A tyrosine set among leucines marked this site on the transglutaminase domain-containing protein from Butyrivibrio hungatei, where it hydrogen-bonded to the backbone of a 66-residue minibinder. All structures and changes in binding described here came from computational prediction, and none was measured at the bench.

Target sequence: MEGKGICGNLSALYNYLLLQCGVDAYVFHDNGITHAWSYVKIDGVGYHVDTTWTSTLNDFMTPSSVREKNLAEHGITAPINPRYSFDDAPLNKPGIVFSANDNRFAELRNGWIILNIDRERKVITYDSEDGVKEFAYGDF

Starting binder: QSELEIILMKILKNMPPVNSREEAAKAFRKYAKLFKDFFESDEEFEKYEENATKMLEIIIDIAESR

In silico complex, binder last:
């Protein structure tokens, strides 16, 4: 179990490492400041990534609608917004878009843990209620 | 927030530059451990760390492939 501060700090660590590797990343939170996570942009496409709720794949690379639904299931219903990025402090820059509408990772939801990452084939093997499954992540 | 923020600031001040997926995964494992005492047990932290690190690697690999 973790408190509010740990989710913010783990998200910050996650985002720092992502930015160092050239991934456009921001810390996101609900406006009630009860939970924090990561938002990533890959080739202009945004996704939410929970960096503390990692016991399942439910909250990995989700669109905003799924993020909001999953947060509501945890009693977190305030609107969500970006908080900061380490490479860019201002969140009020004109033209910055924080949408997340891509649902290509939907097959991973209700999965549990990642058992293997085959980087040559771009395939994740993961455990789930339906047994061990594969997911191809290479066609972006 | 205050204790956790101090830990985070120490991590960021002392972390060497990270330029690859492998370096990022190693750094996450190393520095996330500084937060382990805020988990209910070492076992809970290890479960968290395993999946979180792999998720990080996947994100970076997707970004590098583009």
């Amino acid at each position: 179990m973790e408190g509010k501060g740990i989710c913010g700090n783990l998200s910050a660590l996650y985002n720092y490492l992502l930015l160092q590797c050239g991934v456009d990343a921001y810390v996101f939170h609900d406006n009630g400041i009860t939970h924090a996570w990561s938002y990533v942009k890959i080739d202009g496409v945004g996704y939410h990534v929970d960096t503390t709720w990692t016991s399942t794949l439910n909250d990995f690379m989700t669109p905003s609608s799924v993020r909001e639904k999953n947060l509501a299931e945890h009693g977190i219903t305030a609107p969500i917004n970006p908080r900061y990025s380490f490479d860019d402090a201002p969140l009020n820059k004109p033209g910055i878009v924080f949408s997340a509408n891509d649902n290509r990772f939907a097959e991973l939801r209700n999965g549990w843990i990642i058992l293997n990452i085959d980087r040559e084939r771009k395939v994740i093997t993961y455990d789930s209620e339906d047994g061990v499954k594969e997911f191809a992540y290479g066609d972006f | 927030q205050s204790e956790l923020e101090i830990i985070l600031m120490k991590i960021l001040k002392n972390m060497p530059p990270v330029n690859s997926r492998e370096e990022a995964a190693k750094a996450f494992r190393k520095y996330a451990k500084l937060f382990k005492d805020f988990f209910e047990s070492d076992e809970e932290f290890e479960k968290y760390e395993e999946n979180a690190t792999k998720m990080l690697e996947i994100i970076i690999d997707i970004a590098e492939s583009r």

That tyrosine was the target's Y14. The binder's first two helices covered a largely hydrophobic stretch of the target around I6, L10, L13, Y16 and L17. Its third helix ran from the target's T51 and T54, past Y14, L18 and F60, to a charged edge formed by D43, R119 and K122. Each mutant was built on the running best, which was initially the starting design.

## Mutant 1: Y31D, A32P, A63L

Y31D and A32P in helix 2, together with A63L in helix 3, ranked far lower and were discarded. The binder could not be placed reliably, so there were no new contacts to interpret. Y31 had rested on the target's L13, while both alanines had only grazed the target. A charge facing leucine and a proline inside a helix were both plausible problems, but neither was tested alone.

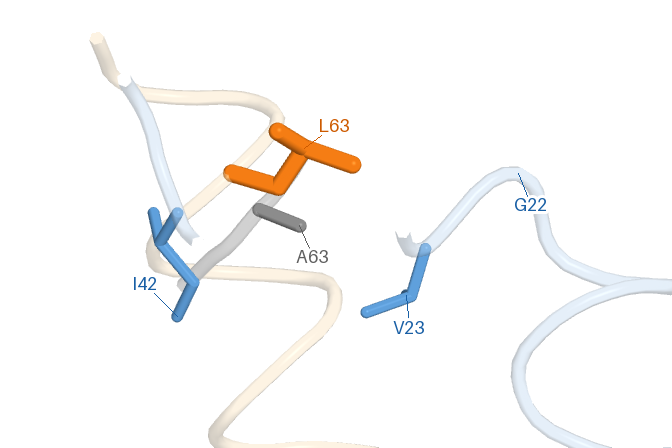
A63L near target G22, V23 and I42, with the old side chain in gray, the new one in orange and the target's residues in blue. Throughout, dashed lines are the polar contacts of just the one model drawn; the discussion ignores those that don't recur across predictions.

## Mutant 2: L4V

L4V in helix 1 left predicted binding essentially unchanged and was not kept. Leucine had lain against the target's G5 and I6, whereas the shorter valine met the target's N9. One small contact patch appeared to have been traded for another of similar value.

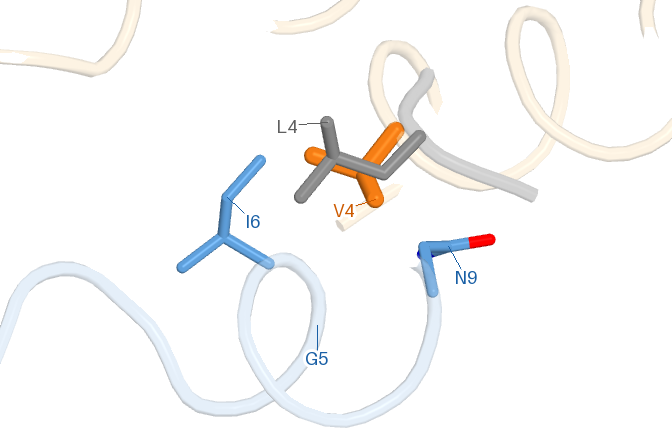
L4V beside target G5, I6 and N9.

## Mutant 3: N51L, E57M, D61E

N51L, E57M and D61E, all in helix 3, were predicted to be harmless together, and the running best stayed as it was. Leucine gave up asparagine's hydrogen bonds to the target backbone at T54, W112 and I114, and instead leaned on target T54 and L57. M57 found no lasting partner. E61 kept the hydrogen bond to target Y137 but moved its salt bridge from target K122 to R119. The gains and losses may have cancelled.

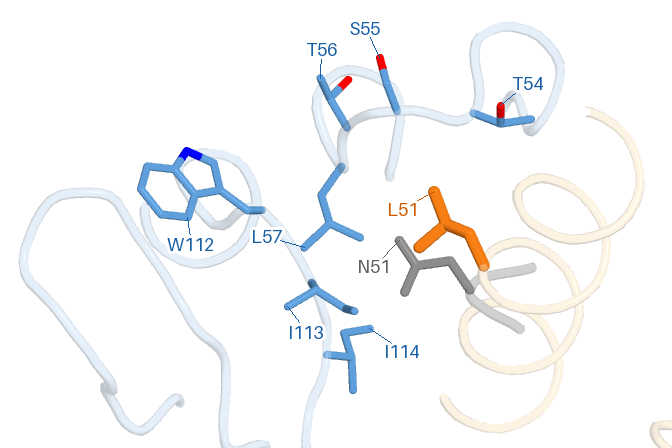
N51L among target residues including T54, L57, W112 and I114.

## Mutant 4: S65A

With S65A, near the end of helix 3, the ranking hardly moved, and serine was retained. Either side chain only brushed the target's K122, which suggested that the hydroxyl contributed little in this design.

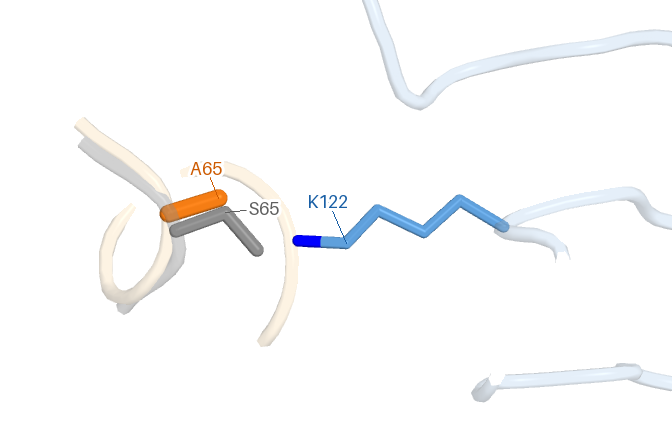
S65A next to target K122.

## Mutant 5: L56D

L56D in helix 3 made predicted affinity fall sharply and was rejected. Aspartate still sat against the target's Y14 and L18, but the hydrogen bond from this position's backbone to Y14 was gone. The binder's Y48 and N51 also lost hydrogen bonds to the target loop carrying T51 and T54. The likely cost was burying a carboxylate, which must shed its water and gets little back from nonpolar neighbors.

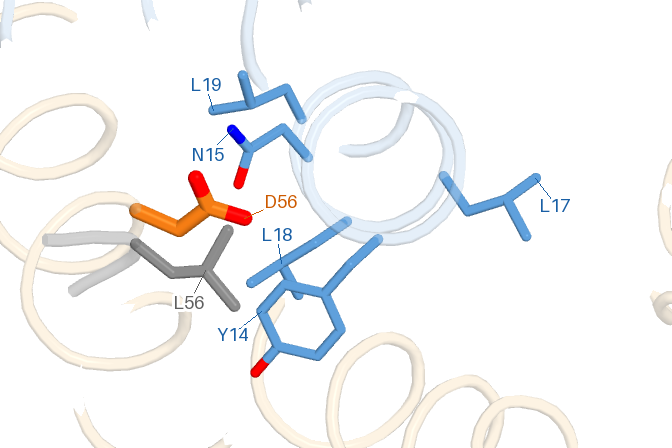
L56D with target Y14, L17, L18 and their neighbors.

## Mutant 6: A24M, A32F, M55L

The combination of A24M, A32F and M55L was computed to be unfavorable and was dropped. In helix 2, M24 reached the target's L17 and C21, and F32 reached its L10 and L13. In helix 3, L55 kept methionine's partners, target T54 and F60. However, the binder's V18, F28 and Y31 lost contact with target L17, Y14 and L13, respectively. The added bulk may have displaced existing packing, although no single replacement could be blamed.

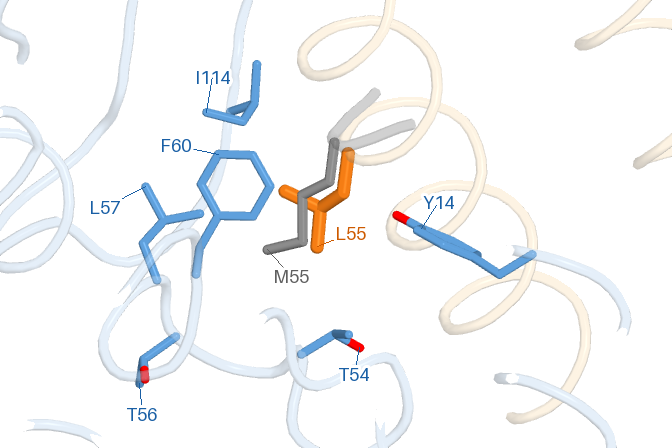
M55L among target residues including Y14, T54, L57 and F60.

## Mutant 7: F35S, E44R, Y48T

F35S, E44R and Y48T together ranked lower, so none was carried forward. In helix 2, F35 had covered the target's I6, N9 and L10, and serine held on to none of them. In helix 3, R44 merely skimmed target W53. T48 made hydrogen bonds to target T54 and S55 but lacked tyrosine's reach to L10, T51 and T52. The new polar contacts apparently did not repay the loss of aromatic packing.

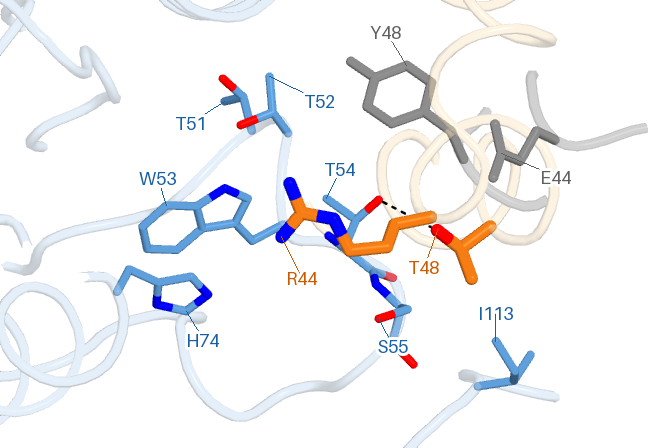
Y48T and E44R near target residues including T51, W53, T54 and S55.

## Mutant 8: L4A

L4A improved predicted binding and became the running best. Where leucine had pressed on the target's G5 and I6, alanine made only glancing contact with target I6 and N9, and helix 3 also lost some contact around target T51 and T54. The contacts did not explain the gain. Relief of crowding was one possibility, provided the earlier valine had still been too large to give it.

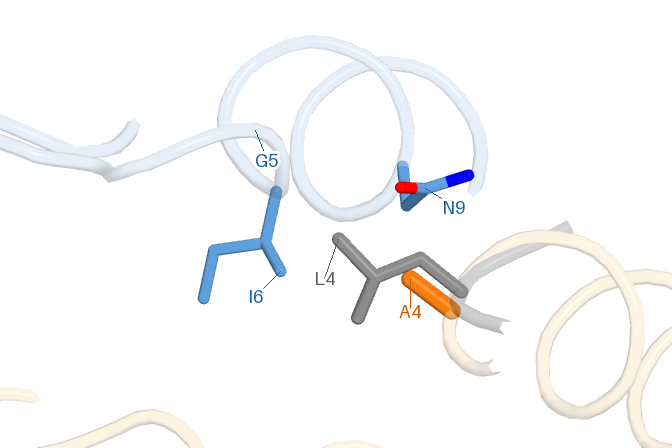
L4A beside target G5, I6 and N9.

## Mutant 9: A24Y

Made on the L4A design, A24Y was predicted to be harmful and was set aside. The helix 2 alanine had scarcely reached the target's L17 and C21. Tyrosine settled against target Q20 and C21, but the binder's V18 came away from target L17. The same loss had accompanied methionine here in mutant 6, suggesting that a large residue at position 24 crowded the neighboring binder loop.

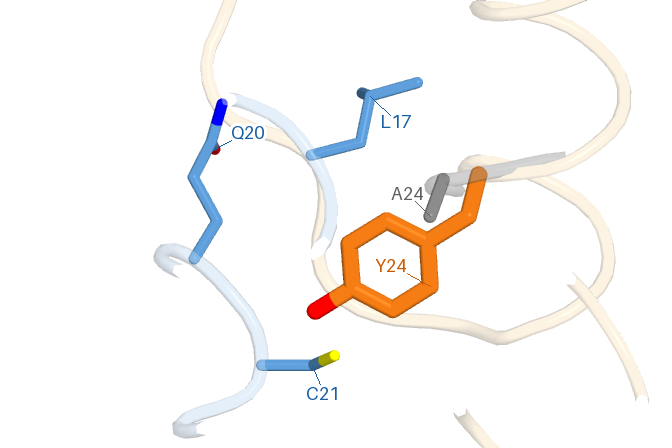
A24Y with target L17, Q20 and C21.

## Mutant 10: L12W

L12W in helix 1 reduced predicted binding, so leucine stayed. It had touched both Y16 and F86 of the target, whereas tryptophan kept only Y16. The broad, rigid indole probably fitted the space by those rings less well than a branched aliphatic side chain.

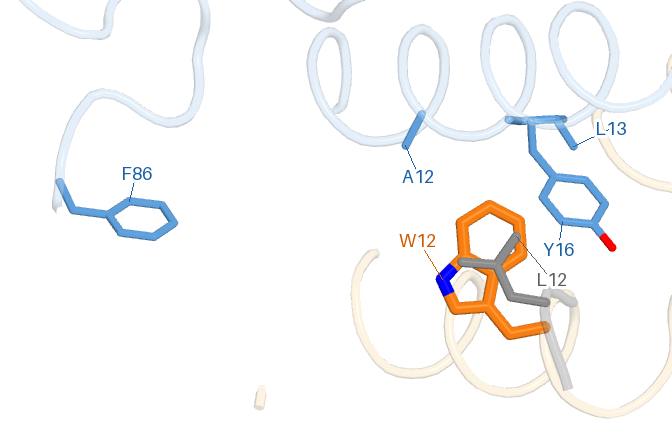
L12W near target A12, L13, Y16 and F86.

## Mutant 11: I11S, A32K, I59Y

Together, I11S, A32K and I59Y were computed to be strongly unfavorable and were discarded. S11 in helix 1 lost a faint contact with target L13, and K32 brought a charged side chain against target L10. In helix 3, I59 had occupied a pocket lined by the target's L18, V49, F60 and M61, of which tyrosine retained only L18 and M61. A poor fit for the large, polar-tipped ring was plausible, though the other replacements could have contributed.

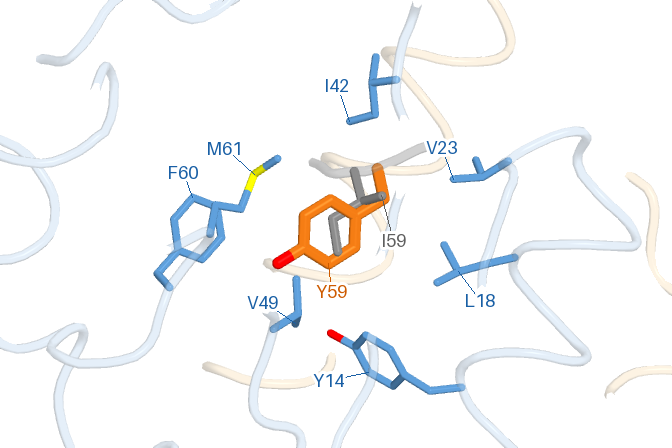
I59Y among target residues including L18, V49, F60 and M61.

## Mutant 12: S20N

S20N, in the loop before helix 2, ranked about level with the running best and was not adopted. Serine and asparagine both sat at the margin of the target's C21, so this swap of small polar residues left the interface much as it was.

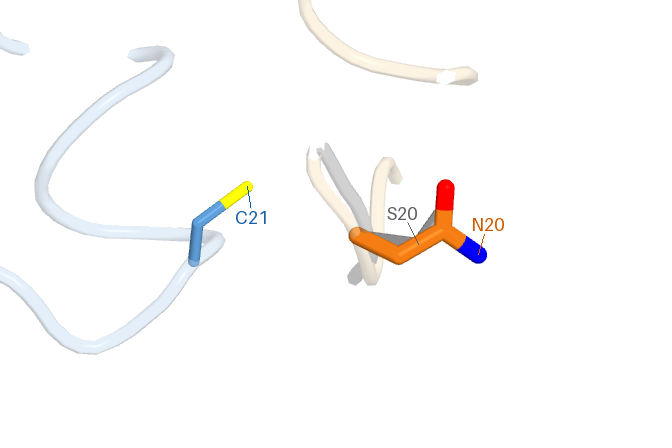
S20N next to target C21.

## Mutant 13: L8M, V18T, I59M

With L8M, V18T and I59M, predicted affinity fell steeply, and the set was rejected. M8 in helix 1 added target L13 to its contact with target A12. In the following loop, T18 exchanged packing against target L17 and Q20 for hydrogen bonds to Q20. M59 kept isoleucine's pocket partners and also reached target Y14 and V40. These contacts did not readily explain so large a drop. Lost nonpolar packing at position 18, or the cost of ordering flexible methionines, might have been responsible.

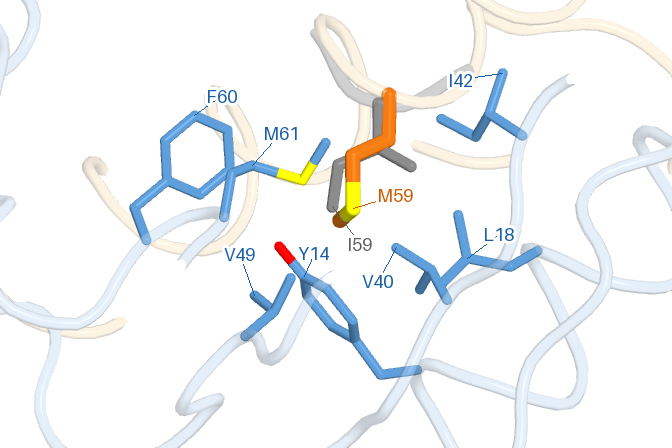
I59M among target residues including Y14, L18, V40, V49 and F60.

## Mutant 14: I58R

I58R in helix 3 was predicted to be harmless but did not displace the running best. Arginine preserved isoleucine's packing with the target's F60, I114 and I117, lost I124, and hydrogen-bonded to the target backbone at I114 and L115. Its hydrocarbon stem presumably stood in for isoleucine while its charged tip found polar partners.

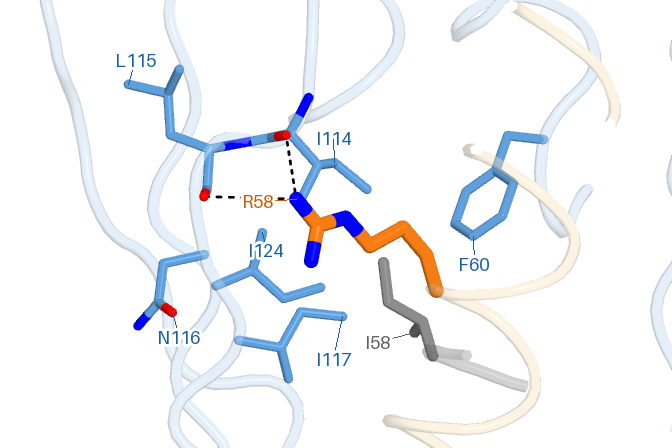
I58R with target residues including F60, I114, L115, I117 and I124.

## Mutant 15: N19S, D61E, A63K

N19S, D61E and A63K ranked higher as a set, and all three joined L4A in the running best. The loop residue S19, like asparagine, only brushed target Q20 and C21. In helix 3, D61 had by now formed salt bridges with target R119 and K122; E61 kept the one to R119 and the hydrogen bond to target Y137. Unlike the short alanine, K63 lay along target G22 and V23 and formed a salt bridge with target D43. That was a plausible source of the gain, but A63K was never tested alone.

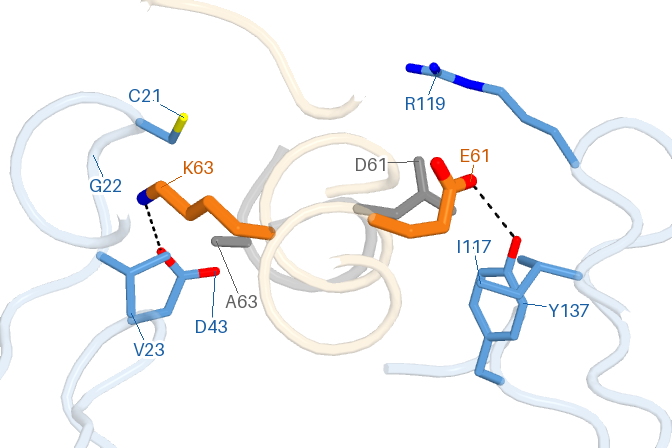
D61E and A63K with target residues including G22, V23, D43, R119 and Y137.

## Mutant 16: A52F

After A52F in helix 3, predicted binding was about unchanged, and alanine was retained. Phenylalanine preserved the backbone hydrogen bond to target Y14 and added packing against target T51 and T54. Meanwhile, the binder's N51 lost its hydrogen bond to target T54 and M55 lost its packing there, which may have offset the addition.

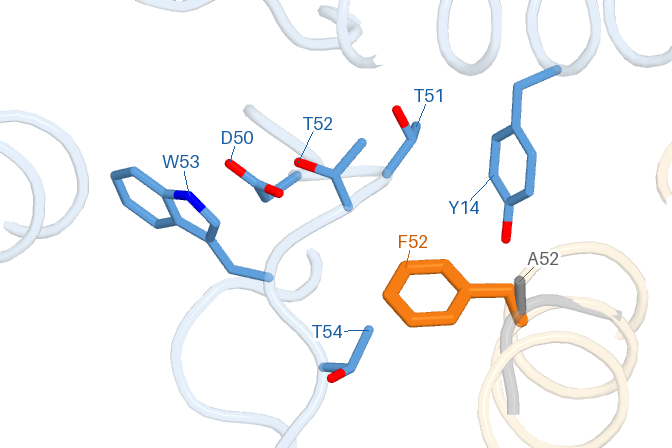
A52F near target residues including Y14, T51 and T54.

## The resulting design

The overall best was mutant 15, carrying L4A, N19S, D61E and A63K. It ranked far higher than the start, and its interface was predicted with confidence.

Final binder: QSEAEIILMKILKNMPPVSSREEAAKAFRKYAKLFKDFFESDEEFEKYEENATKMLEIIIEIKESR

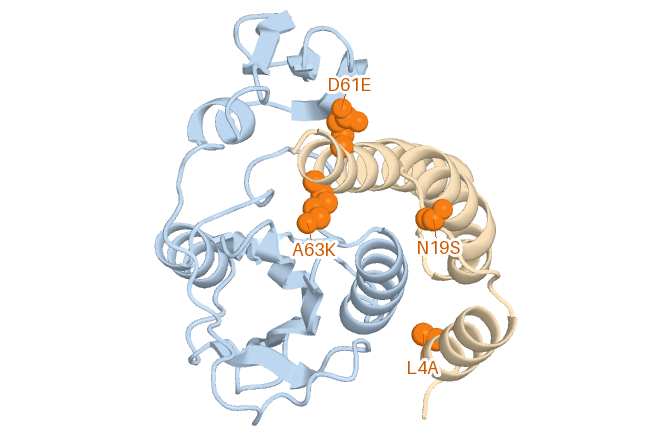
The whole final complex, with the target in pale blue, the binder in pale orange and the side chains that differ from the start as orange spheres.

The predictions favored a hydrophobic interface with well-matched side chains. The binder's L8, L12, M15, V18, F28 and F35 covered the target from I6 to Q20, while Y48, M55, L56, I58, I59 and I62 carried the packing along helix 3. Single replacements supported leucine at positions 12 and 56. The case for isoleucine at 59, valine at 18 and aromatic rings at 35 and 48 rested on combined mutants. Position 58 accepted either isoleucine or arginine.

At the edges, the predictions favored alanine at binder positions 4 and 24, an acidic residue at 61 facing target R119 and, as part of a set, lysine at 63 facing target D43. They argued against aspartate at 56, tryptophan at 12 and added bulk at 24. Every set that replaced A32 also ranked lower. Extra contacts alone were a poor guide, since larger side chains often gained them while their neighbors lost others.